The target was Ngar_c17860, a protein from Archaea; the sequence used may represent one domain of it.

Target sequence: MNCRVLISDSEGAELVRLARKAVETYLRESVIIQPEQDAGRAAGVFVTLNYLTRNKEEHLRGCIGFPLPEKELYQSVVEAAIAAATEDPRFPPVDKQELDSIIFEVSVLTPPEEIRTKSAADYRKEIKIGRDGLVLRWRYGSGLLLPQVPVELKWNVDQYLANICYKAGAPADAWLDPASKLYRFQAIVFKEVEPRGKVTRLEL

Starting nanobody (VHH) sequence: QLQLVESGGGLVQAGGSMRLSCAASRNIINYVVGWHRQAPGKQRELVAKISGGSTDYADSVKGRFTISRDNTKNTVYLQMNSLKVEDTAVYYCAAISGVIFDAYWGQGTQVTVSS

A model of the two together, with the target as the first chain:
């Protein structure tokens, strides 16, 4: 099974609809809904809100997430959705009148899996920019970078490896140390085609 | 974990000036930092934000407020000039990593502008 099978299209649609319902209920009633579903697992999640203009252009309106799998999946989506709508420091809180022009997107992070290699040099071959997020665990801490980060910053794999070390509070070459462990993960993304519309899985 | 602490608020006469400070518990060079405010009975609004070398302001404060940062002190400032009674609010410092999208909020500092 590849990582894309961990969340079905039906479950992805439920997550996006839950995110919208959570924001609508919060903005209308000041109530944080409790989801009826329970996936039985924690997951890292992000909720992204894009404003759709009359010219069909999408502009970021809010994006908040909890990258560590510390809370149950559905609960995490509710909390991330409300935070994306009302607590993103880059934007004023979403007004309920905007919701008919907002496209909801939910990203679910796959569980990190250790990258097993015969030597540390082989990490370069195992990491794919645009596919893989990284977690580094080392002697004094850990760090996490999302799969979109090296794409947006135009990093090559060596820069990605150095920066996950910096994120973990480690020297730039800590990934070479046999005592360090490097993990990869992906984001599974579901998005409304249009406001309140059909939900589809997005390929990164 | 990132902690943000606002300071510098208080009482000021209309037409006066005040400087707010937001001290971060660690380096925030890769963060977008915003100042928000909330007056009693009103929705919170974004007043100013700084991202790298780029700044942006709400229309209501353009020309009067200036956001800046000192990365050696992990501190972001809001210089507020020509203050008006309608600037009275609790001012919040907030930060989000441009690459992870975790948001952090301070507890706020009261600014009161008297006529």
């Amino acid at each position: 099974m590849n990582c894309r099978v961990l969340i079905s299209d039906s479950e992805g649609a439920e997550l996006v609809r839950l995110a919208r319902k959570a924001v609508e209920t919060y903005l209308r009633e000041s109530v944080i809904i409790q989801p009826e579903q329970d996936a039985g697992r924690a997951a890292g999640v992000f909720v992204t809100l894009n404003y759709l203009t009359r010219n069909k252009e999408e502009h970021l309106r809010g994006c908040i997430g909890f990258p560590l799998p510390e809370k149950e999946l559905y609960q995490s989506v509710v909390e991330a959705a409300i935070a994306a709508a009302t607590e993103d420091p880059r934007f004023p809180p979403v007004d309920k009148q905007e919701l008919d022009s907002i496209i909801f997107e939910v990203s679910v992070l796959t569980p990190p899996e250790e990258i097993r290699t015969k030597s540390a040099a082989d990490y370069r071959k195992e990491i794919k920019i645009g596919r893989d997020g990284l977690v580094l665990r080392w002697r004094y801490g850990s760090g996490l970078l999302l799969p979109q980060v090296p794409v947006e910053l135009k990093w090559n794999v060596d820069q990605y490896l150095a920066n996950i070390c910096y994120k973990a509070g480690a020297p730039a070459d800590a990934w070479l140390d046999p005592a360090s462990k490097l993990y990869r993960f992906q984001a599974i993304v579901f998005k409304e085609v249009e406001p309140r519309g059909k939900v589809t899985r997005l390929e990164l | 974990q990132l902690q943000l602490v606002e300071s510098g608020g208080g009482l000021v006469q209309a037409g006066g000036s005040m400087r707010l400070s937001c001290a971060a518990s660690r380096n925030i060079i890769n963060y977008v930092v915003g100042w928000h405010r909330q007056a009693p009975g009103k929705q919170r609004e974004l007043v100013a934000k700084i991202s790298g070398g780029s700044t942006d302001y709400a229309d209501s404060v353009k020309g009067r407020f200036t956001i800046s940062r000192d990365n050696t002190k992990n501190t972001v400032y809001l210089q507020m000039n020509s203050l008006k009674v309608e600037d009275t609010a609790v001012y919040y410092c907030a930060a989000i990593s441009g690459v992870i999208f975790d948001a952090y909020w301070g507890q706020g500092t009261q600014v009161t502008v008297s006529s």

The site comprised a target loop running from Asp88 to Asp95, the adjoining helical residues Thr86 and Glu87, strand residues including Phe46, Cys63, Ile64, Leu144 and Leu145, and the helical residues Val149 and Lys167. Numbering is sequential along each chain and follows no antibody scheme. All structures and binding outcomes were computed predictions, not measurements.

In the starting model, the binder's framework lay along the target loop, with Val32 of CDR1 and Lys49 of CDR2 against target Arg90. CDR3 met the same loop and extended to target Phe46, Cys63, Val149 and Lys167. Each mutant was made from, and compared with, the best design up to that point, called the parent.

## Mutant 1: positions 96 and 100

With tyrosine in place of Ile96 and aspartate in place of Ile100, both in CDR3, the binder was predicted to bind worse. Ile96 had rested on target Pro89 and Arg90, and Ile100 on target Lys167. The mutant could not be placed reliably, so its contacts were unknown, although a bulky ring at 96 may have crowded the target loop. The parent was kept.

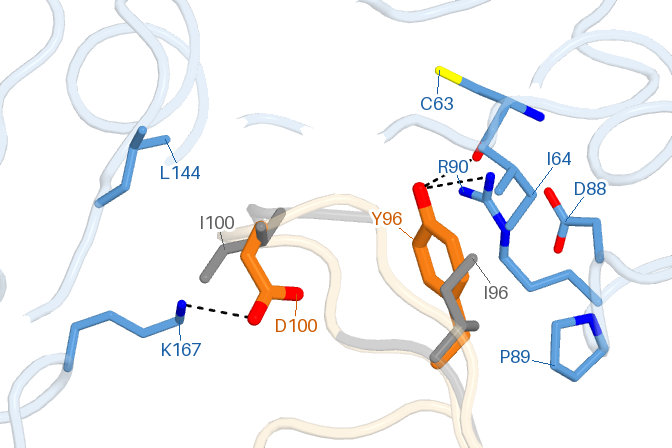
Tyrosine in place of Ile96 and aspartate in place of Ile100 near target Pro89, Arg90 and Lys167, with old side chains gray, new ones orange and target residues blue. The close-ups each come from a single predicted structure, whose polar contacts are dashed; the discussion ignores those that don't recur across predictions.

## Mutant 2: positions 95 and 99

Serine in place of Ala95 and threonine in place of Val99 made predicted affinity fall sharply. In the parent's CDR3, Ala95 only grazed target Pro89, while Val99 lay against target Val149. No dependable complex emerged. Threonine resembles valine in shape, but its hydroxyl may have suited that nonpolar contact poorly. Neither replacement was retained.

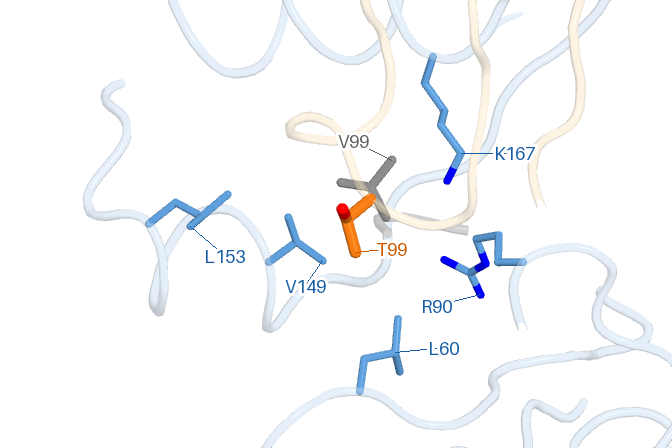
Threonine in place of Val99, with target Val149, Leu153 and Lys167.

## Mutant 3: positions 94 and 102

A mutant with aspartate in place of Ala94 and threonine in place of Asp102 scored far below the parent and was dropped. Within CDR3, Ala94 had sat against target Pro89, whereas Asp102 had just brushed target Gly65 and Pro67. The new binding mode was uncertain; burying a carboxylate against the proline ring was one plausible cost.

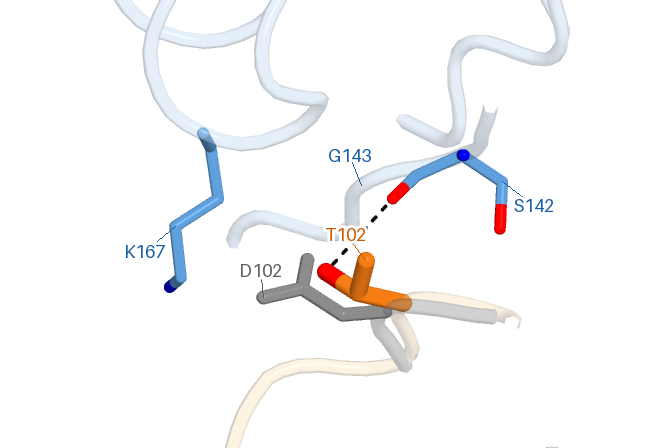
Threonine in place of Asp102, with the parent overlaid on the new pose beside target Ser142, Gly143 and Lys167.

## Mutant 4: positions 100 and 103

With phenylalanine in place of both Ile100 and Ala103, predicted affinity rose. Phe100 kept the contact with target Lys167 and added Leu144 and Leu145. Phe103 stayed on target Pro89 and also reached Ile64. Both CDR3 rings thus covered additional nonpolar surface, and either or both could have accounted for the gain. This mutant became the parent.

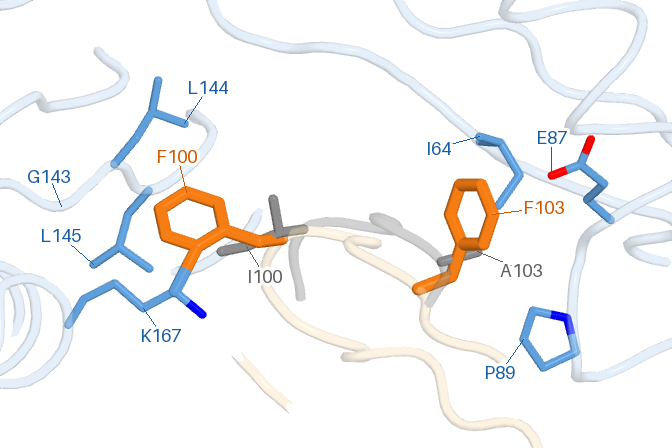
Phenylalanine in place of Ile100 and Ala103, with target Ile64, Pro89, Leu144, Leu145 and Lys167.

## Mutant 5: positions 100 and 103

Valine in place of Phe100 together with lysine in place of Phe103 was expected to hurt greatly. The pair removed the rings that had reached the target's leucines and Ile64, and left no trustworthy pose. Valine offers less surface, and lysine would bring charge toward nonpolar target Ile64 and Pro89. Both phenylalanines were kept.

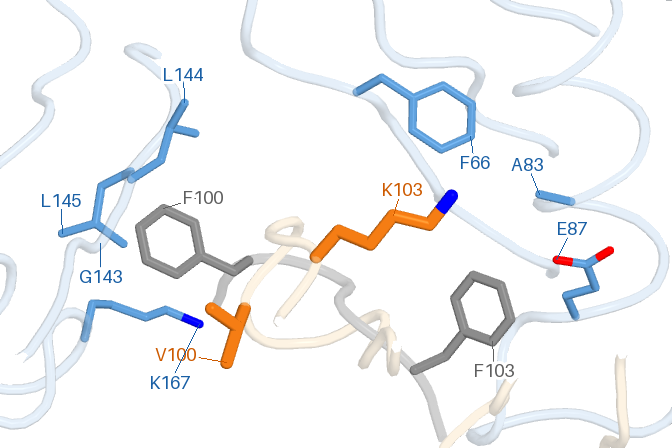
Valine in place of Phe100 and lysine in place of Phe103, with target Glu87, Leu144, Leu145 and Lys167.

## Mutant 6: positions 98 and 103

Carrying arginine in place of Gly98 and alanine in place of Phe103, the binder scored far below the parent. CDR3 position 98 had no consistent target partner before or after. Ala103 still met target Pro89 but fell short of Ile64. That loss was a likely contributor, although replacing a flexible glycine could also have strained CDR3. The parent stood.

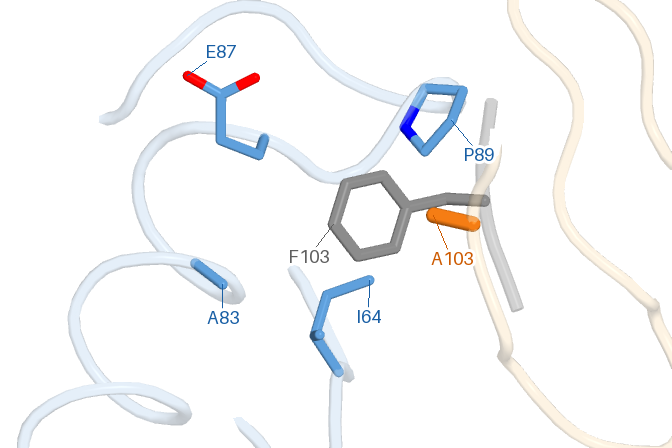
Alanine in place of Phe103, with target Ile64, Ala83, Glu87 and Pro89.

## Mutant 7: positions 96 and 101

Aspartate in place of Ile96 and threonine in place of Phe101 brought a large fall in predicted affinity and were discarded. Ile96 had covered target Pro89 and Arg90, and Phe101, also in CDR3, had met target Phe46, Arg90 and Leu146 in this parent. The mutant's placement was unresolved, but two polar side chains probably could not supply the same hydrophobic packing.

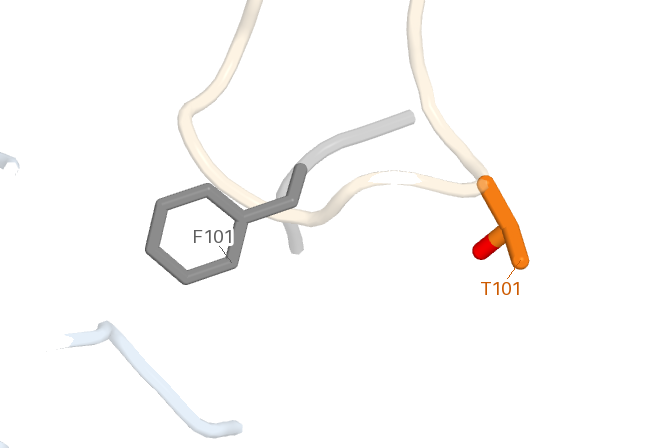
Threonine in place of Phe101, with the parent overlaid on the new pose and no target residue near enough to draw.

## Mutant 8: positions 96 and 103

With tyrosine in place of Ile96 and alanine in place of Phe103, the nanobody was predicted to bind far worse. New contacts could not be assigned with confidence. The pair enlarged a side chain already against target Pro89 and Arg90 while removing the ring that reached target Ile64, so crowding and lost packing were both possible. The parent was unchanged.

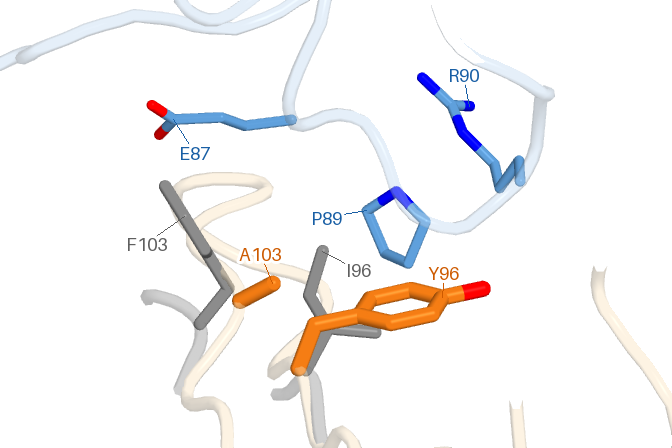
Tyrosine in place of Ile96 and alanine in place of Phe103, with the parent overlaid on the new pose near target Glu87, Pro89 and Arg90.

## Mutant 9: positions 94 and 100

The combination of lysine in place of Ala94 and glutamate in place of Phe100 scored far below the parent and was set aside. No reliable arrangement was found. A long, charged lysine may not have fitted where alanine met target Pro89, but its effect could not be separated from removing the ring beside target Leu144 and Leu145.

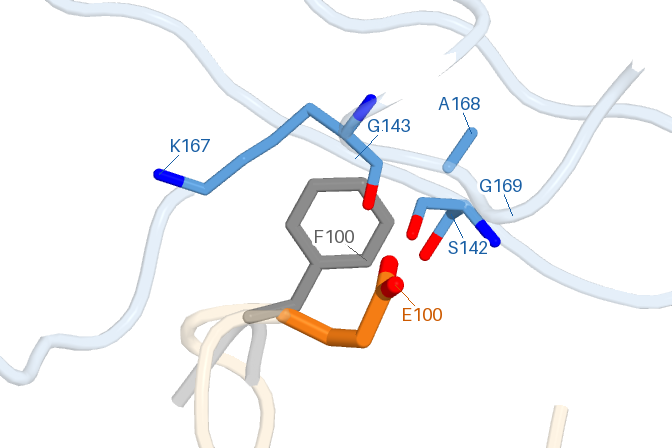
Glutamate in place of Phe100, with the parent overlaid on the new pose near target Gly143, Lys167 and Ala168.

## Mutant 10: positions 100 and 103

Leucine in place of Phe100 and alanine in place of Phe103 lowered predicted affinity. Leu100 held target Lys167 but lost Leu144 and Leu145, while Ala103 held target Pro89 but lost Ile64. Both positions reverted to their starting contacts, suggesting that these smaller side chains, though nonpolar, lacked reach. The parent was retained.

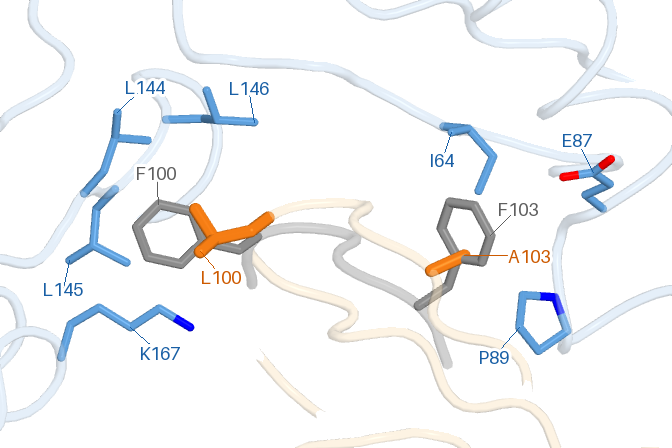
Leucine in place of Phe100 and alanine in place of Phe103, with target Ile64, Pro89, Leu144, Leu145 and Lys167.

## Mutant 11: positions 100 and 103

With glutamate in place of Phe100 and tyrosine in place of Phe103, the binder was predicted to bind better. Tyr103 preserved the ring's contacts with target Ile64 and Pro89, and now also lay against Glu87 and hydrogen-bonded to it. Glu100 gave up the target leucines but stayed beside Lys167, whose charge it complements, although no salt bridge was identified. The new hydrogen bond may have outweighed the lost packing, but neither replacement was tested alone. Both were carried forward in the new parent.

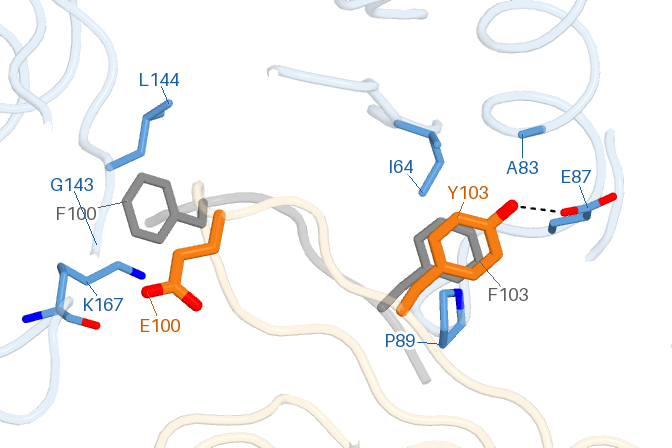
Tyrosine in place of Phe103 and glutamate in place of Phe100, with target Ile64, Glu87, Pro89 and Lys167.

## Mutant 12: positions 49 and 98

Tyrosine in place of Lys49 and proline in place of Gly98 were together expected to hurt, and were not kept. Lys49 of CDR2 had lain along target Arg90 and hydrogen-bonded to its backbone; Tyr49 lost that bond and made only glancing contact. Pro98 skimmed target Glu152, where glycine had skimmed Lys167. The missing bond, a stiffer CDR3 or both may have been responsible.

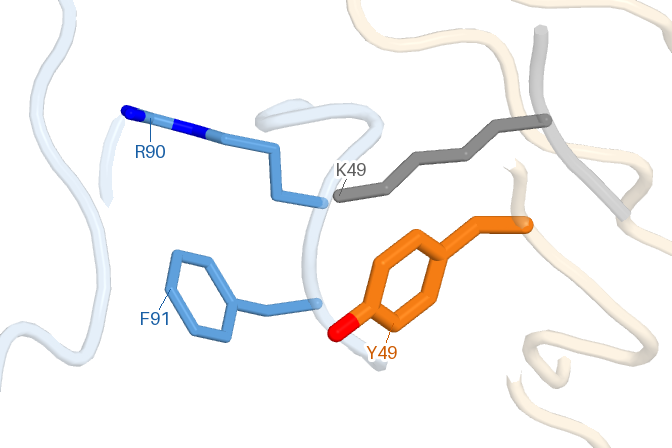
Tyrosine in place of Lys49, with target Arg90 and Phe91.

## Mutant 13: positions 101 and 103

With threonine in place of Phe101 and alanine in place of Tyr103, predicted affinity fell steeply. Phe101 had nestled against target Phe46, Cys63 and Leu146, whereas Thr101 merely brushed Phe46 and Cys63 to Gly65. Ala103 retained target Pro89 but lost Ile64 and Glu87, including the hydrogen bond. Binder framework Gln43 also parted from target Pro93, suggesting that removing both rings loosened the wider interface. The parent stayed.

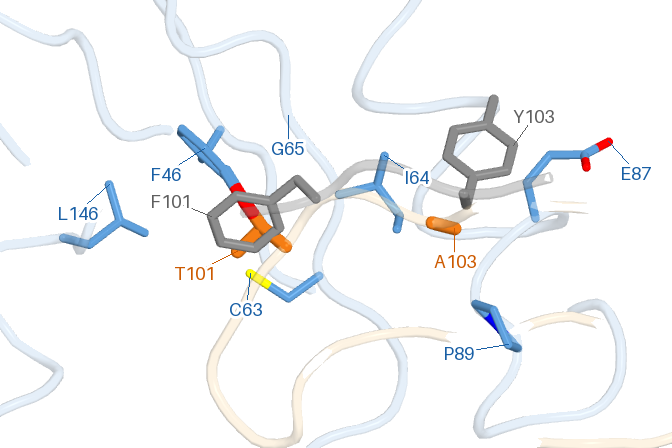
Threonine in place of Phe101 and alanine in place of Tyr103, with target Phe46, Cys63, Ile64, Glu87, Pro89 and Leu146.

## Mutant 14: positions 101 and 103

A binder with leucine in place of Phe101 and aspartate in place of Tyr103 scored far below the parent and was rejected. Its position on the target was poorly defined. Leucine may have filled the space by target Phe46 and Leu146 less well, and aspartate could have been repelled by target Glu87.

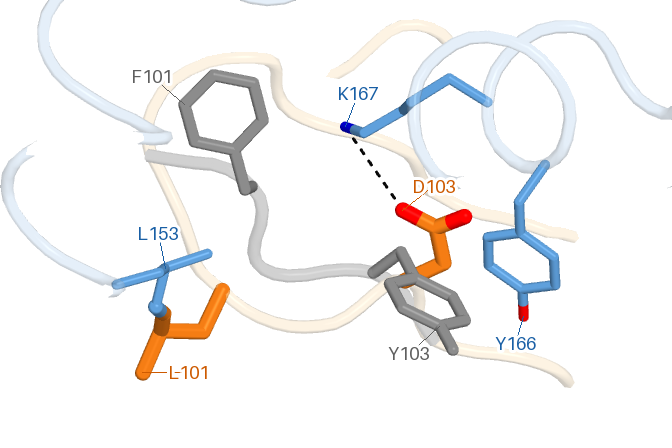
Leucine in place of Phe101 and aspartate in place of Tyr103, with the parent overlaid on the new pose near target Leu153, Tyr166 and Lys167.

## Mutant 15: positions 100 and 101

Given leucine in place of Glu100 and tyrosine in place of Phe101, the nanobody was predicted to bind worse. Position 100 traded target Lys167 for Leu145, while Tyr101 kept target Phe46, Cys63 and Leu146. These contacts did not clearly explain the result; lost charge complementarity or a hydroxyl in nonpolar surroundings might have contributed. The parent was kept.

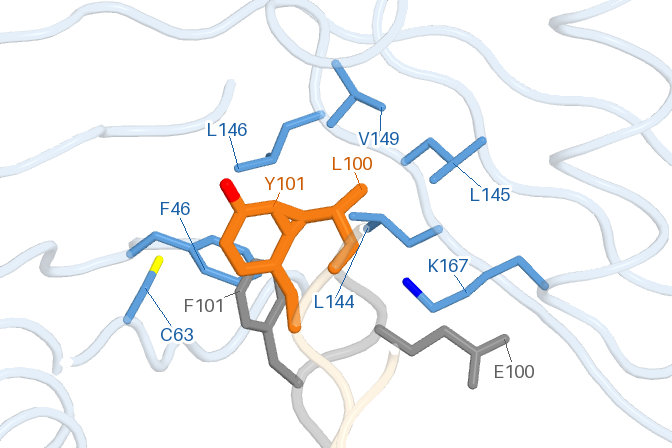
Tyrosine in place of Phe101 and leucine in place of Glu100, with target Phe46, Cys63, Leu145, Leu146 and Lys167.

## Mutant 16: positions 96 and 101

Leucine in place of Ile96 with arginine in place of Phe101 was expected to hurt severely, and neither was adopted. The modelled complex was too uncertain to interpret. Arginine would have brought charge to the nonpolar patch of target Phe46, Cys63 and Leu146, and leucine's different branching may have altered the fit on target Pro89 and Arg90.

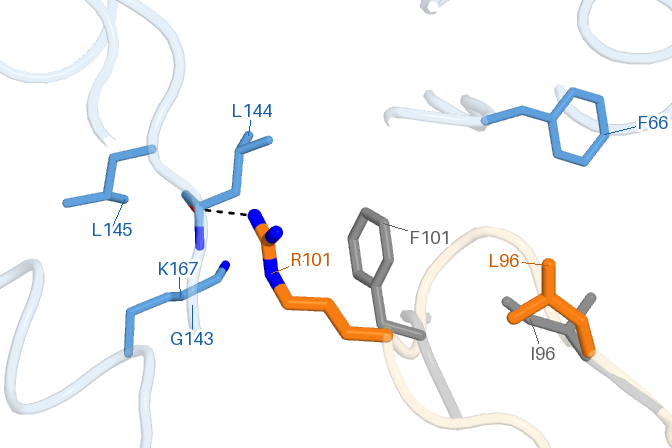
Arginine in place of Phe101 and leucine in place of Ile96, with the parent overlaid on the new pose near target Phe66, Leu144, Leu145 and Lys167.

## Mutant 17: positions 94 and 104

With glutamate in place of Ala94 and phenylalanine in place of Tyr104, the mutant scored far below the parent, which was retained. Ala94 had pressed against target Pro89, which Tyr104 of CDR3 scarcely reached. No well-defined pose resulted. As with aspartate and lysine, a larger, charged residue at 94 was a plausible cause, though each came with a second replacement.

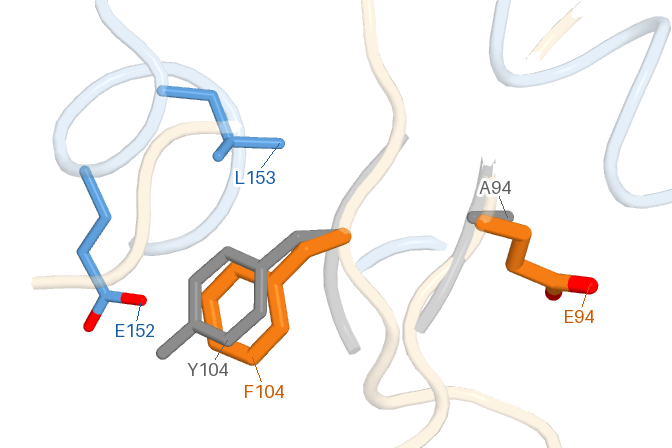
Glutamate in place of Ala94 and phenylalanine in place of Tyr104, with the parent overlaid on the new pose near target Glu152 and Leu153.

## Final design and target preferences

Mutant 11 was the best design overall, with glutamate in place of the original Ile100 and tyrosine in place of Ala103. It was predicted to bind far better than the starting nanobody, and its interface was modelled with moderate confidence.

Final sequence: QLQLVESGGGLVQAGGSMRLSCAASRNIINYVVGWHRQAPGKQRELVAKISGGSTDYADSVKGRFTISRDNTKNTVYLQMNSLKVEDTAVYYCAAISGVEFDYYWGQGTQVTVSS

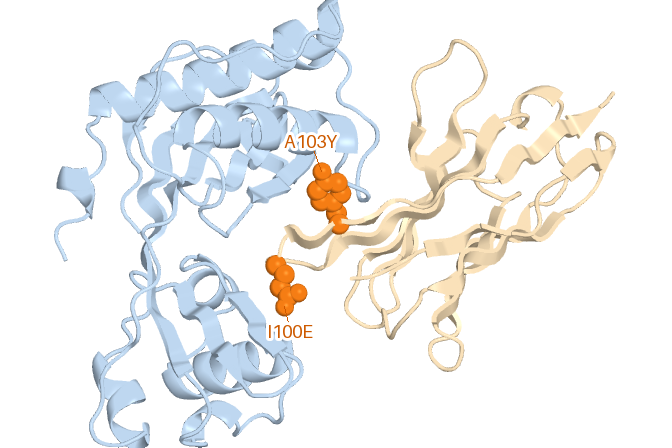
The final complex, with the target pale blue, the binder pale orange and the side chains that differ from the start as orange spheres.

The predictions favored a binder that enclosed the target loop around Pro89 and Arg90. Binder His36, Arg44, Lys49 and Trp105 hydrogen-bonded to the backbone of target Pro89, Thr86, Arg90 and Glu87, respectively, although only Lys49 among them was varied. A small alanine at binder position 94 and a branched, nonpolar isoleucine at 96 fitted against the same loop.

Further along CDR3, the predictions favored valine at 99 against target Leu145 and Val149, phenylalanine at 101 against target Phe46, Cys63 and Leu146, and an aromatic ring at 103 spanning target Ile64 and Pro89, with tyrosine also bonding to Glu87. Position 100, beside target Lys167, appeared more permissive, since phenylalanine and glutamate each occurred in an improved design.

Because all replacements came in pairs, these preferences remained inferences. On that basis, the predictions argued against charge or bulk at binder positions 94 and 96, removing the rings at 101 and 103, and giving up Gly98 or the hydrogen bond made by Lys49.